The target is an EthD domain-containing protein from Actinomycetes.

Target sequence: MIVSRESRSIRRVCPSGRPAARRPVTRHDLRMIKVMFSWRDNPDLGAEECERHYRVVHMRLAREAFDGVPGFVELKYNRVRAATVNDFNRREPRVVVPDIDAWVELYFESAELMQAAFTRPQLQALFDDHPNFMSCDEAANIHVYTVDEDVICSAP

Starting minibinder: SKLSRSKIRFLLALFQSAVDYVAATGGDPASVDRFLDRIIRFLEEEGGPDDPDVKEAVAILRRITRDFYAQ

In silico complex, binder last:
Amino acid sequence: MIVSRESRSIRRVCPSGRPAARRPVTRHDLRMIKVMFSWRDNPDLGAEECERHYRVVHMRLAREAFDGVPGFVELKYNRVRAATVNDFNRREPRVVVPDIDAWVELYFESAELMQAAFTRPQLQALFDDHPNFMSCDEAANIHVYTVDEDVICSAP
Amino acid sequence: SKLSRSKIRFLLALFQSAVDYVAATGGDPASVDRFLDRIIRFLEEEGGPDDPDVKEAVAILRRITRDFYAQ
């Protein structure tokens, strides 16, 4: 059964009713914040070059930018290879052109630490690299999501 | 120059997403004010307070915050 975020938050702030410290020791399982953002490739460069640049250059810049940043936990790069529409009223899925080409997921120990991380001048080089793989079209949107993530189960 | 449009757009989107998250979860409204202050300071220090793109971004950030408090 999924436990509501509200219940966990209330337990955290309830002085007399706080659960015993018997819950598993994990990376801030009640307070970690996840941010996702997605983009379209730079159309002037093409998909192959955008992916190559990200993997060869941008990943290094990201490692450098987040090295030692307080509260930073993890950064994952996701590349869309194919998209299909699963219409349960149809017997077969339809292949479609993806809405996005890639996205990243970032994990921080708290919202405050995430906010501090993204307003550091040291991230400037990382952001300056975006035109080398990401669309700069004013009509193109970078979609940013702040996410509640629950782990239902994990393999042993 | 000092700030790219990509960086400004990212910070605007991040702020809107963070504000919506606070609203949806019943989080602390003061965190919105602290984040607003951090972003404005960053934009003005890196891009200059008189830069038209910075001024426009600050105006958008303040409008998002006002809308948050109006609900």

Every structure and binding outcome here is a computer prediction, with nothing measured in the lab.

The first round tried A13E, and predicted binding was unchanged. The binder's A13, on helix 1, rested against V144 on a target strand, and glutamate kept that contact without finding a charged partner. The position seemed to have room for a longer side chain but no particular use for it. The starting design remained the current lead.

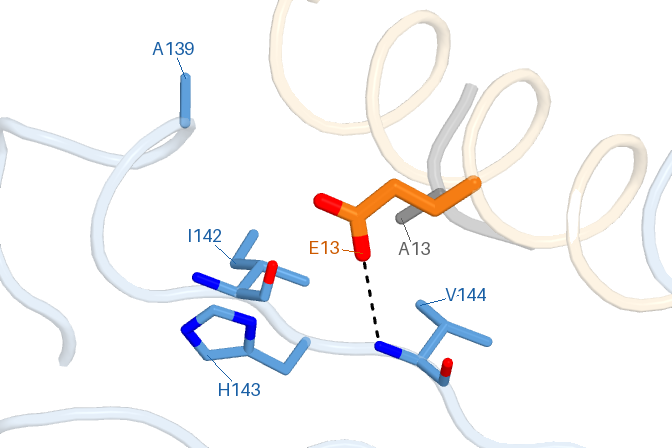
A13E near target residues I142, H143 and V144, with the old side chain in gray, the new one in orange and the target in blue. The close-ups each come from a single predicted structure, whose polar contacts are dashed; the description keeps to bonds found in a majority of the models.

K2Y+F10M came next and also left predicted binding where it was. In the binder's opening loop, tyrosine kept the hydrogen bond to target Q124, as might be expected for a bond involving backbone. On helix 1, F10 had sat in a hydrophobic patch formed by the target's F37, F118, F127 and V144. Methionine held on to F37 and F127 and traded the others for I142. Neither mutation was kept.

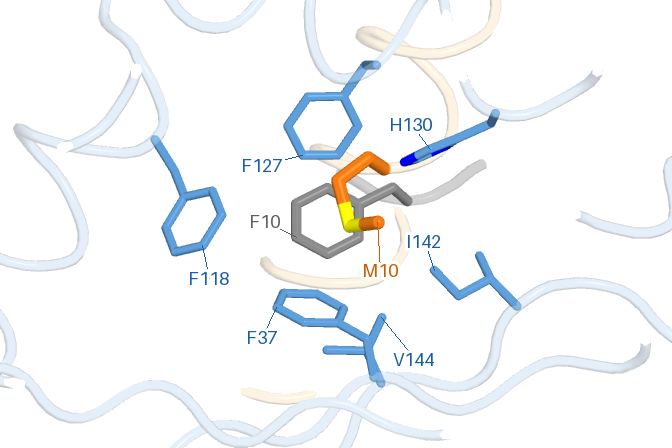
F10M among target residues F37, F118, F127, I142 and V144.

With L3I+Y21N, predicted binding improved. The binder's L3, a loop residue, had made no lasting contact, whereas isoleucine grazed target Q124. On helix 1, asparagine stayed against target T146 but gave up the tyrosine's packing and hydrogen bond with D148. The binder's K7 also picked up target L123. These contacts offer no clear reason for the gain, and neither mutation can be credited alone. The pair became part of the current lead.

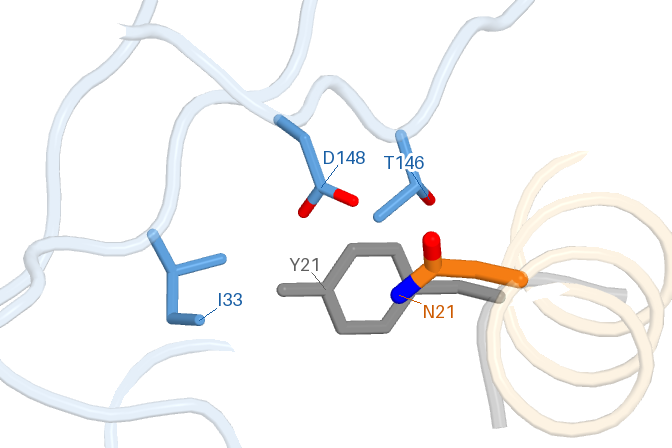
Y21N beside target residues I33, T146 and D148.

Round four, N21F+F42K, reduced predicted binding and was dropped. Phenylalanine at binder position 21 reached beyond target T146 to V147 and D148. On helix 2, however, F42 had covered the target's T119, R120 and P121 loop segment, and lysine retained only T119. Swapping a broad ring for a positive charge near an arginine is a plausible cause, though the mutations were not tested separately.

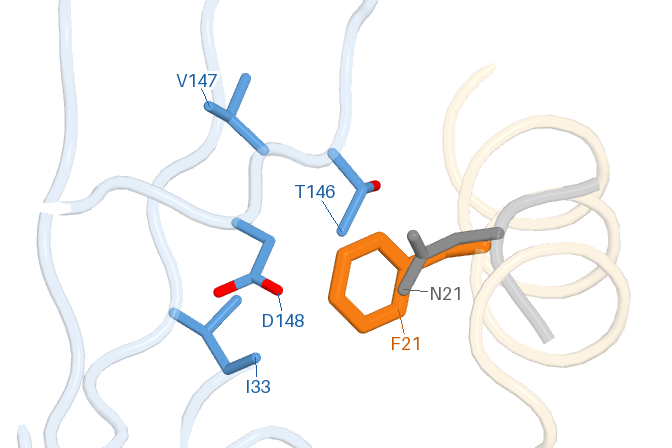
N21F alongside target residues T146, V147 and D148.

Predicted binding was also reduced by L14A+A18D, both on helix 1. The binder's L14 had nestled among target V35, M114, F118 and V144, while alanine only skimmed F118 and V144. At position 18, aspartate lightly touched target Q115 as well as the T146 that alanine had brushed. The pair may have left a hydrophobic gap, placed an unpaired charge at the interface, or both. It was set aside.

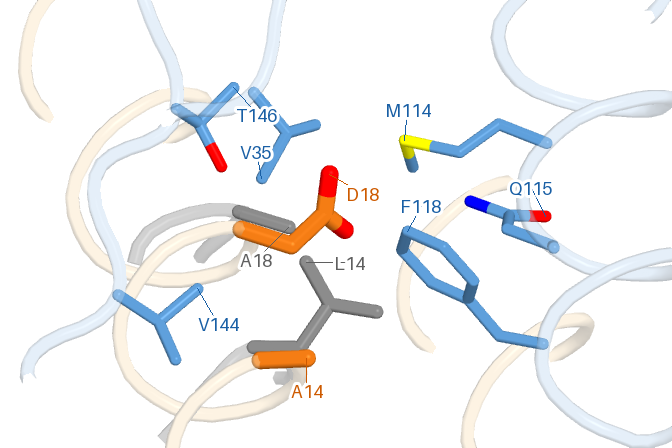
L14A+A18D with target residues V35, M114, Q115, F118, V144 and T146.

F10W, tried on its own, reduced predicted binding. In the current lead, the binder's F10 contacted target F37, F118, F127, I142 and V144. Tryptophan kept the aromatic neighbors but lost I142 and V144, suggesting that its larger, rigid ring fitted the patch less well. Phenylalanine stayed.

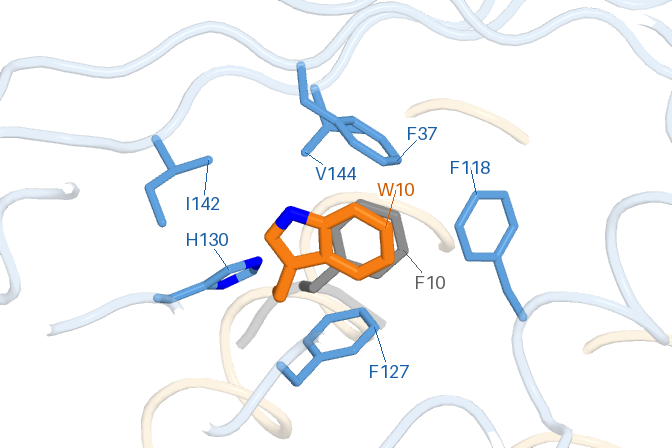
F10W among target residues F37, F118, F127, I142 and V144.

Round seven combined R38I+Y69H, and predicted binding was reduced. From helix 2, the binder's R38 had stretched across target Q115, A116 and T119, but the shorter isoleucine reached only T119. Position 69, on helix 3, had no stable contact with the target as either residue. Lost reach at 38 is the likelier explanation, although an effect of Y69H on the binder's fold cannot be excluded. Both were discarded.

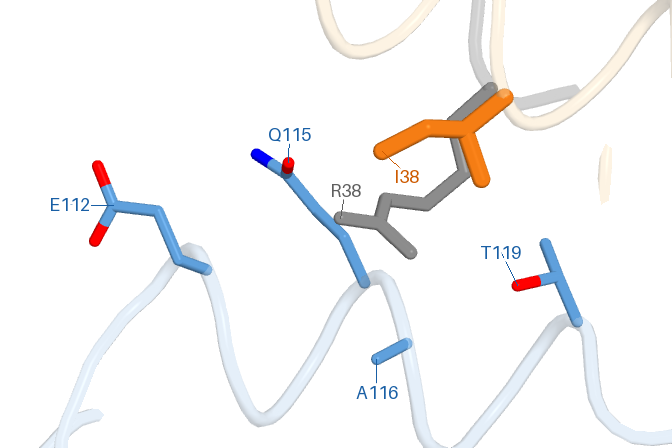
R38I facing target residues Q115, A116 and T119.

A18T left predicted binding unchanged and was not adopted. Like alanine, threonine at this helix 1 position only brushed target T146, and it added a faint contact with Q115. The contact between binder K7 and target L123 vanished, as it had in the previous four rounds. Losing it here without a penalty suggests it mattered little.

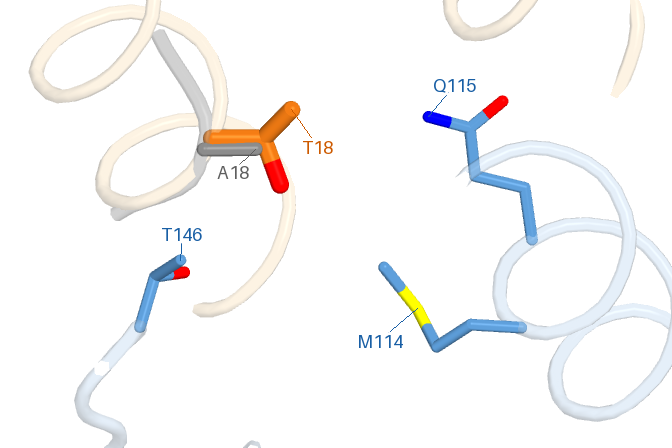
A18T near target residues M114, Q115 and T146.

The ninth round, F10H+F35M, improved predicted binding. The binder settled into a shifted pose. Histidine at position 10 kept target F37, F127 and I142 but let go of F118 and V144. On helix 2, F35 had contacted only target Q115, whereas methionine lay against both E112 and Q115 and made a backbone hydrogen bond with Q115.

Elsewhere, binder K7 gained a hydrogen bond to target Q124 and binder L14 reached target F37, while binder R38 slipped off target Q115. With so much moving, this round alone could not show which mutation helped. Both were carried into the current lead.

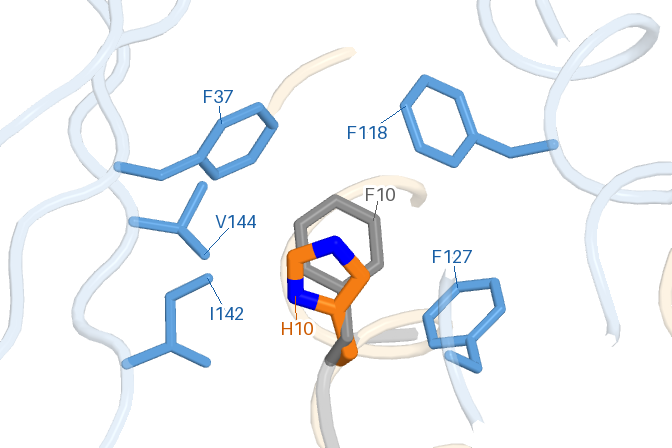
F10H among target residues F37, F118, F127, I142 and V144.

M35F then restored the phenylalanine while leaving H10 in place, and predicted binding was sharply reduced. Binder position 35 lost target E112 and the backbone hydrogen bond with Q115. The pose shifted again, separating binder K7 from target Q124 and binder L14 from target M114. This reversal isolated the methionine as important, at least alongside H10. Its flexible chain probably let helix 2 sit against the target helix in a way the stiff ring could not, and M35 was retained.

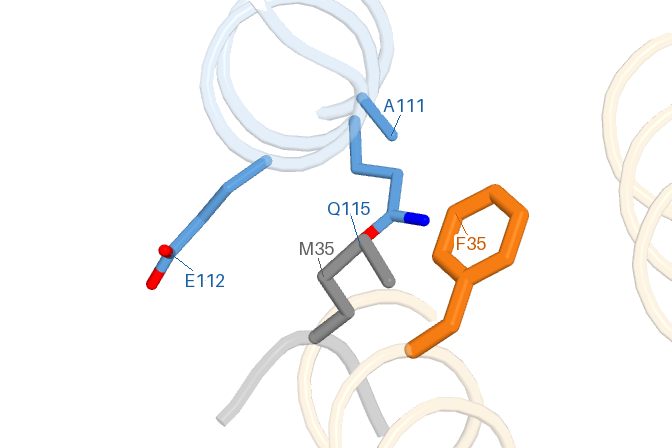
M35F against target residues A111, E112 and Q115.

D20N+I39V brought a large reduction in predicted binding. On helix 1, binder position 20 only grazed target T146, whether as aspartate or asparagine. On helix 2, I39 had pressed against target T119, but valine, one carbon smaller, merely brushed T119 and Q115. Looser packing or the lost negative charge could have contributed, though these modest contact changes hardly account for the size of the drop. The current lead stood.

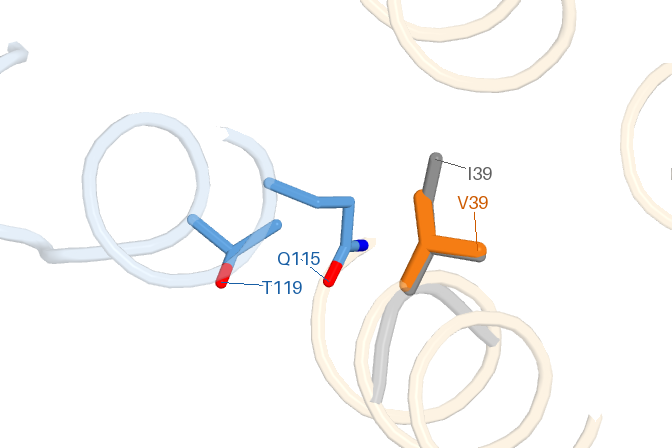
I39V near target residues Q115 and T119, with the old binder laid onto the new pose.

In round twelve, S6V made no appreciable difference to predicted binding. Serine and valine at this helix 1 position both made only glancing contact with target N141, so a more hydrophobic side chain apparently had little to bury itself against. Serine was kept.

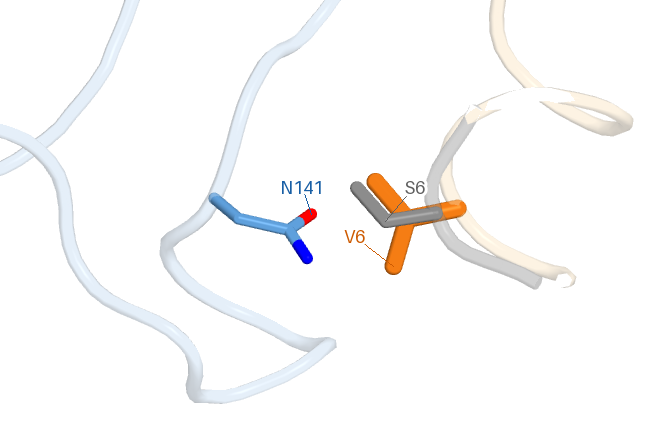
S6V beside target residue N141.

Predicted binding was reduced when T25E was tried. The binder's T25, on helix 1, rested against R31 in a target loop. Glutamate might seem a natural partner for arginine, but no salt bridge formed and the contact became slight. The mutation was not taken forward.

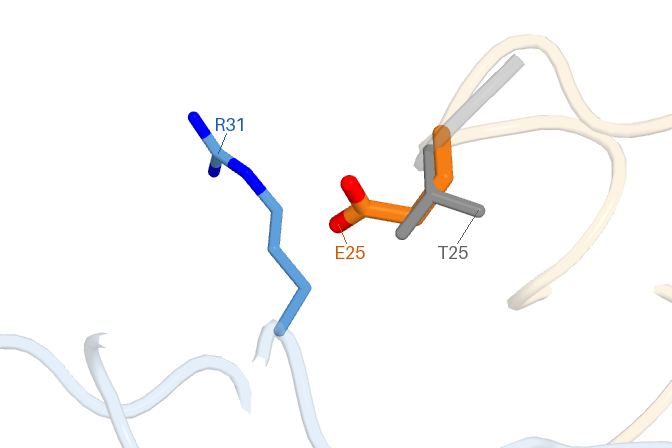
T25E next to target residue R31.

T25W, at the same position, greatly reduced predicted binding. Tryptophan still lay against target R31, so the contacts alone do not explain the loss. Taken with the glutamate result, it suggests that this spot suits a compact side chain better than a long or bulky one. T25 stayed in the current lead.

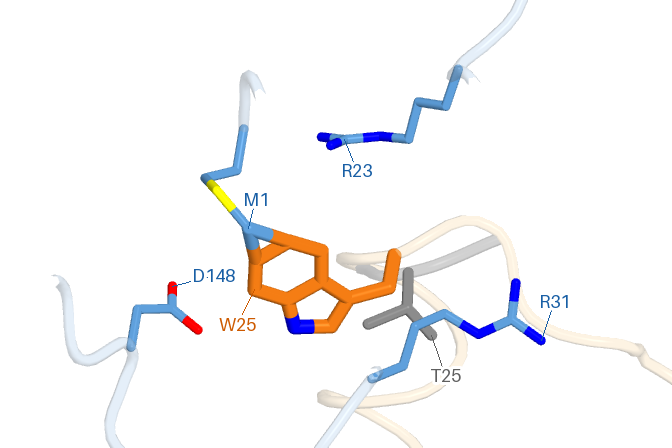
T25W with target residues M1, R23, R31 and D148.

Round fifteen tested K7S, and predicted binding improved. On helix 1, the binder's K7 had contacted target F127 and Q124, forming a hydrogen bond with the latter. Serine kept only F127, but its neighbors rearranged: binder S4 made a hydrogen bond to target D128, and binder H10 left target F37 to pack and hydrogen bond with H130. The salt bridge between binder R9 and target E138 was lost. The smaller side chain may have let the start of the helix settle more comfortably, and S7 joined the current lead.

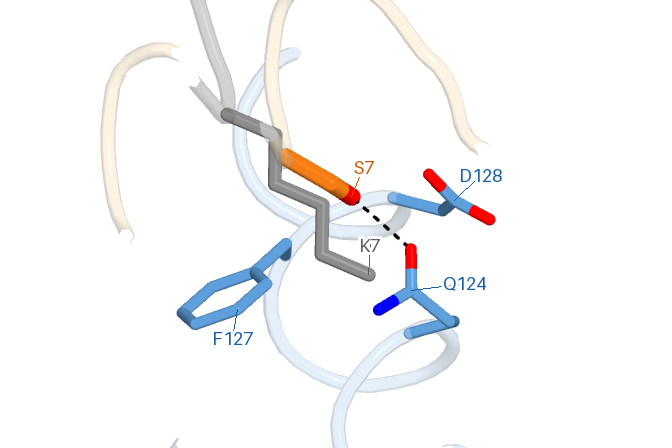
K7S near target residues Q124, F127 and D128.

H10M followed and improved predicted binding. The binder's H10 had leaned on target F127 and H130. Methionine gave up the hydrogen bond to H130 but stayed against both residues and extended to F37 and I142. A flexible, nonpolar chain appears to suit this largely hydrophobic patch better than a polar ring. Methionine had brought no gain over phenylalanine when paired with K2Y in round two, but here it replaced a different residue in a different pose. It was kept.

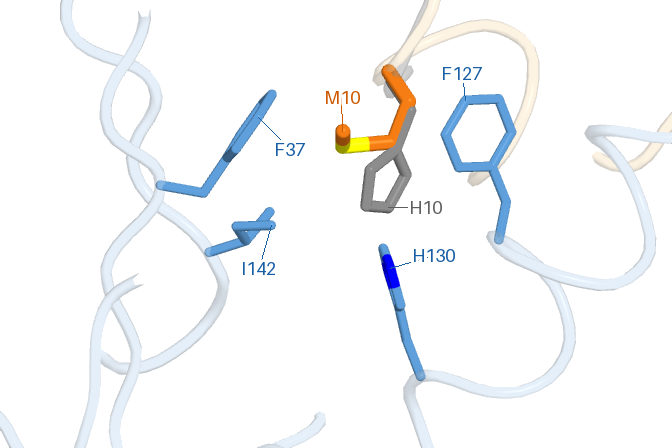
H10M among target residues F37, F127, H130 and I142.

That design was the best overall, differing from the start by L3I+K7S+F10M+Y21N+F35M. Its predicted binding was greatly improved over the starting design, and its interface was modelled with confidence.

Final sequence: SKISRSSIRMLLALFQSAVDNVAATGGDPASVDRMLDRIIRFLEEEGGPDDPDVKEAVAILRRITRDFYAQ

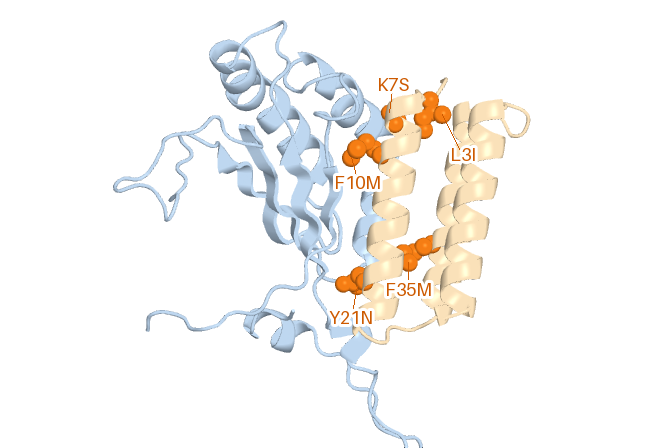
The final complex, with the target in pale blue, the binder in pale orange and the side chains that differ from the start as orange spheres.

The predictions favor a binder whose first helix covers the target's hydrophobic patch around F37, M114, F118, F127 and I142. Binder M10, L11 and L14 did that job in the final model. At position 10, methionine was preferred to histidine, and tryptophan fared worse than phenylalanine. Small residues were favored on either side, with serine at 7 against target F127 and threonine at 25 against target R31. Between them, binder S17 hydrogen bonded to target T146, and binder N21 lay against target I33 and A111.

On helix 2, the clearest predicted preference was for flexible methionine at 35, against target E112 and Q115. Next to it, binder R34 formed a salt bridge with E112, though that position was never varied. The binder's long R38, hydrophobic I39 and aromatic F42 covered the target's A116, T119, R120 and P121. These, like L14, look worth preserving, with the caveat that each was changed only as part of a pair.

The predictions argue against tryptophan at 10, glutamate or tryptophan at 25, and phenylalanine at 35 in the shifted pose, while the substitutions tried alone at 6, 13 and 18 made little difference. Overall, they favor side chains that fit the available space, even at the cost of a hydrogen bond.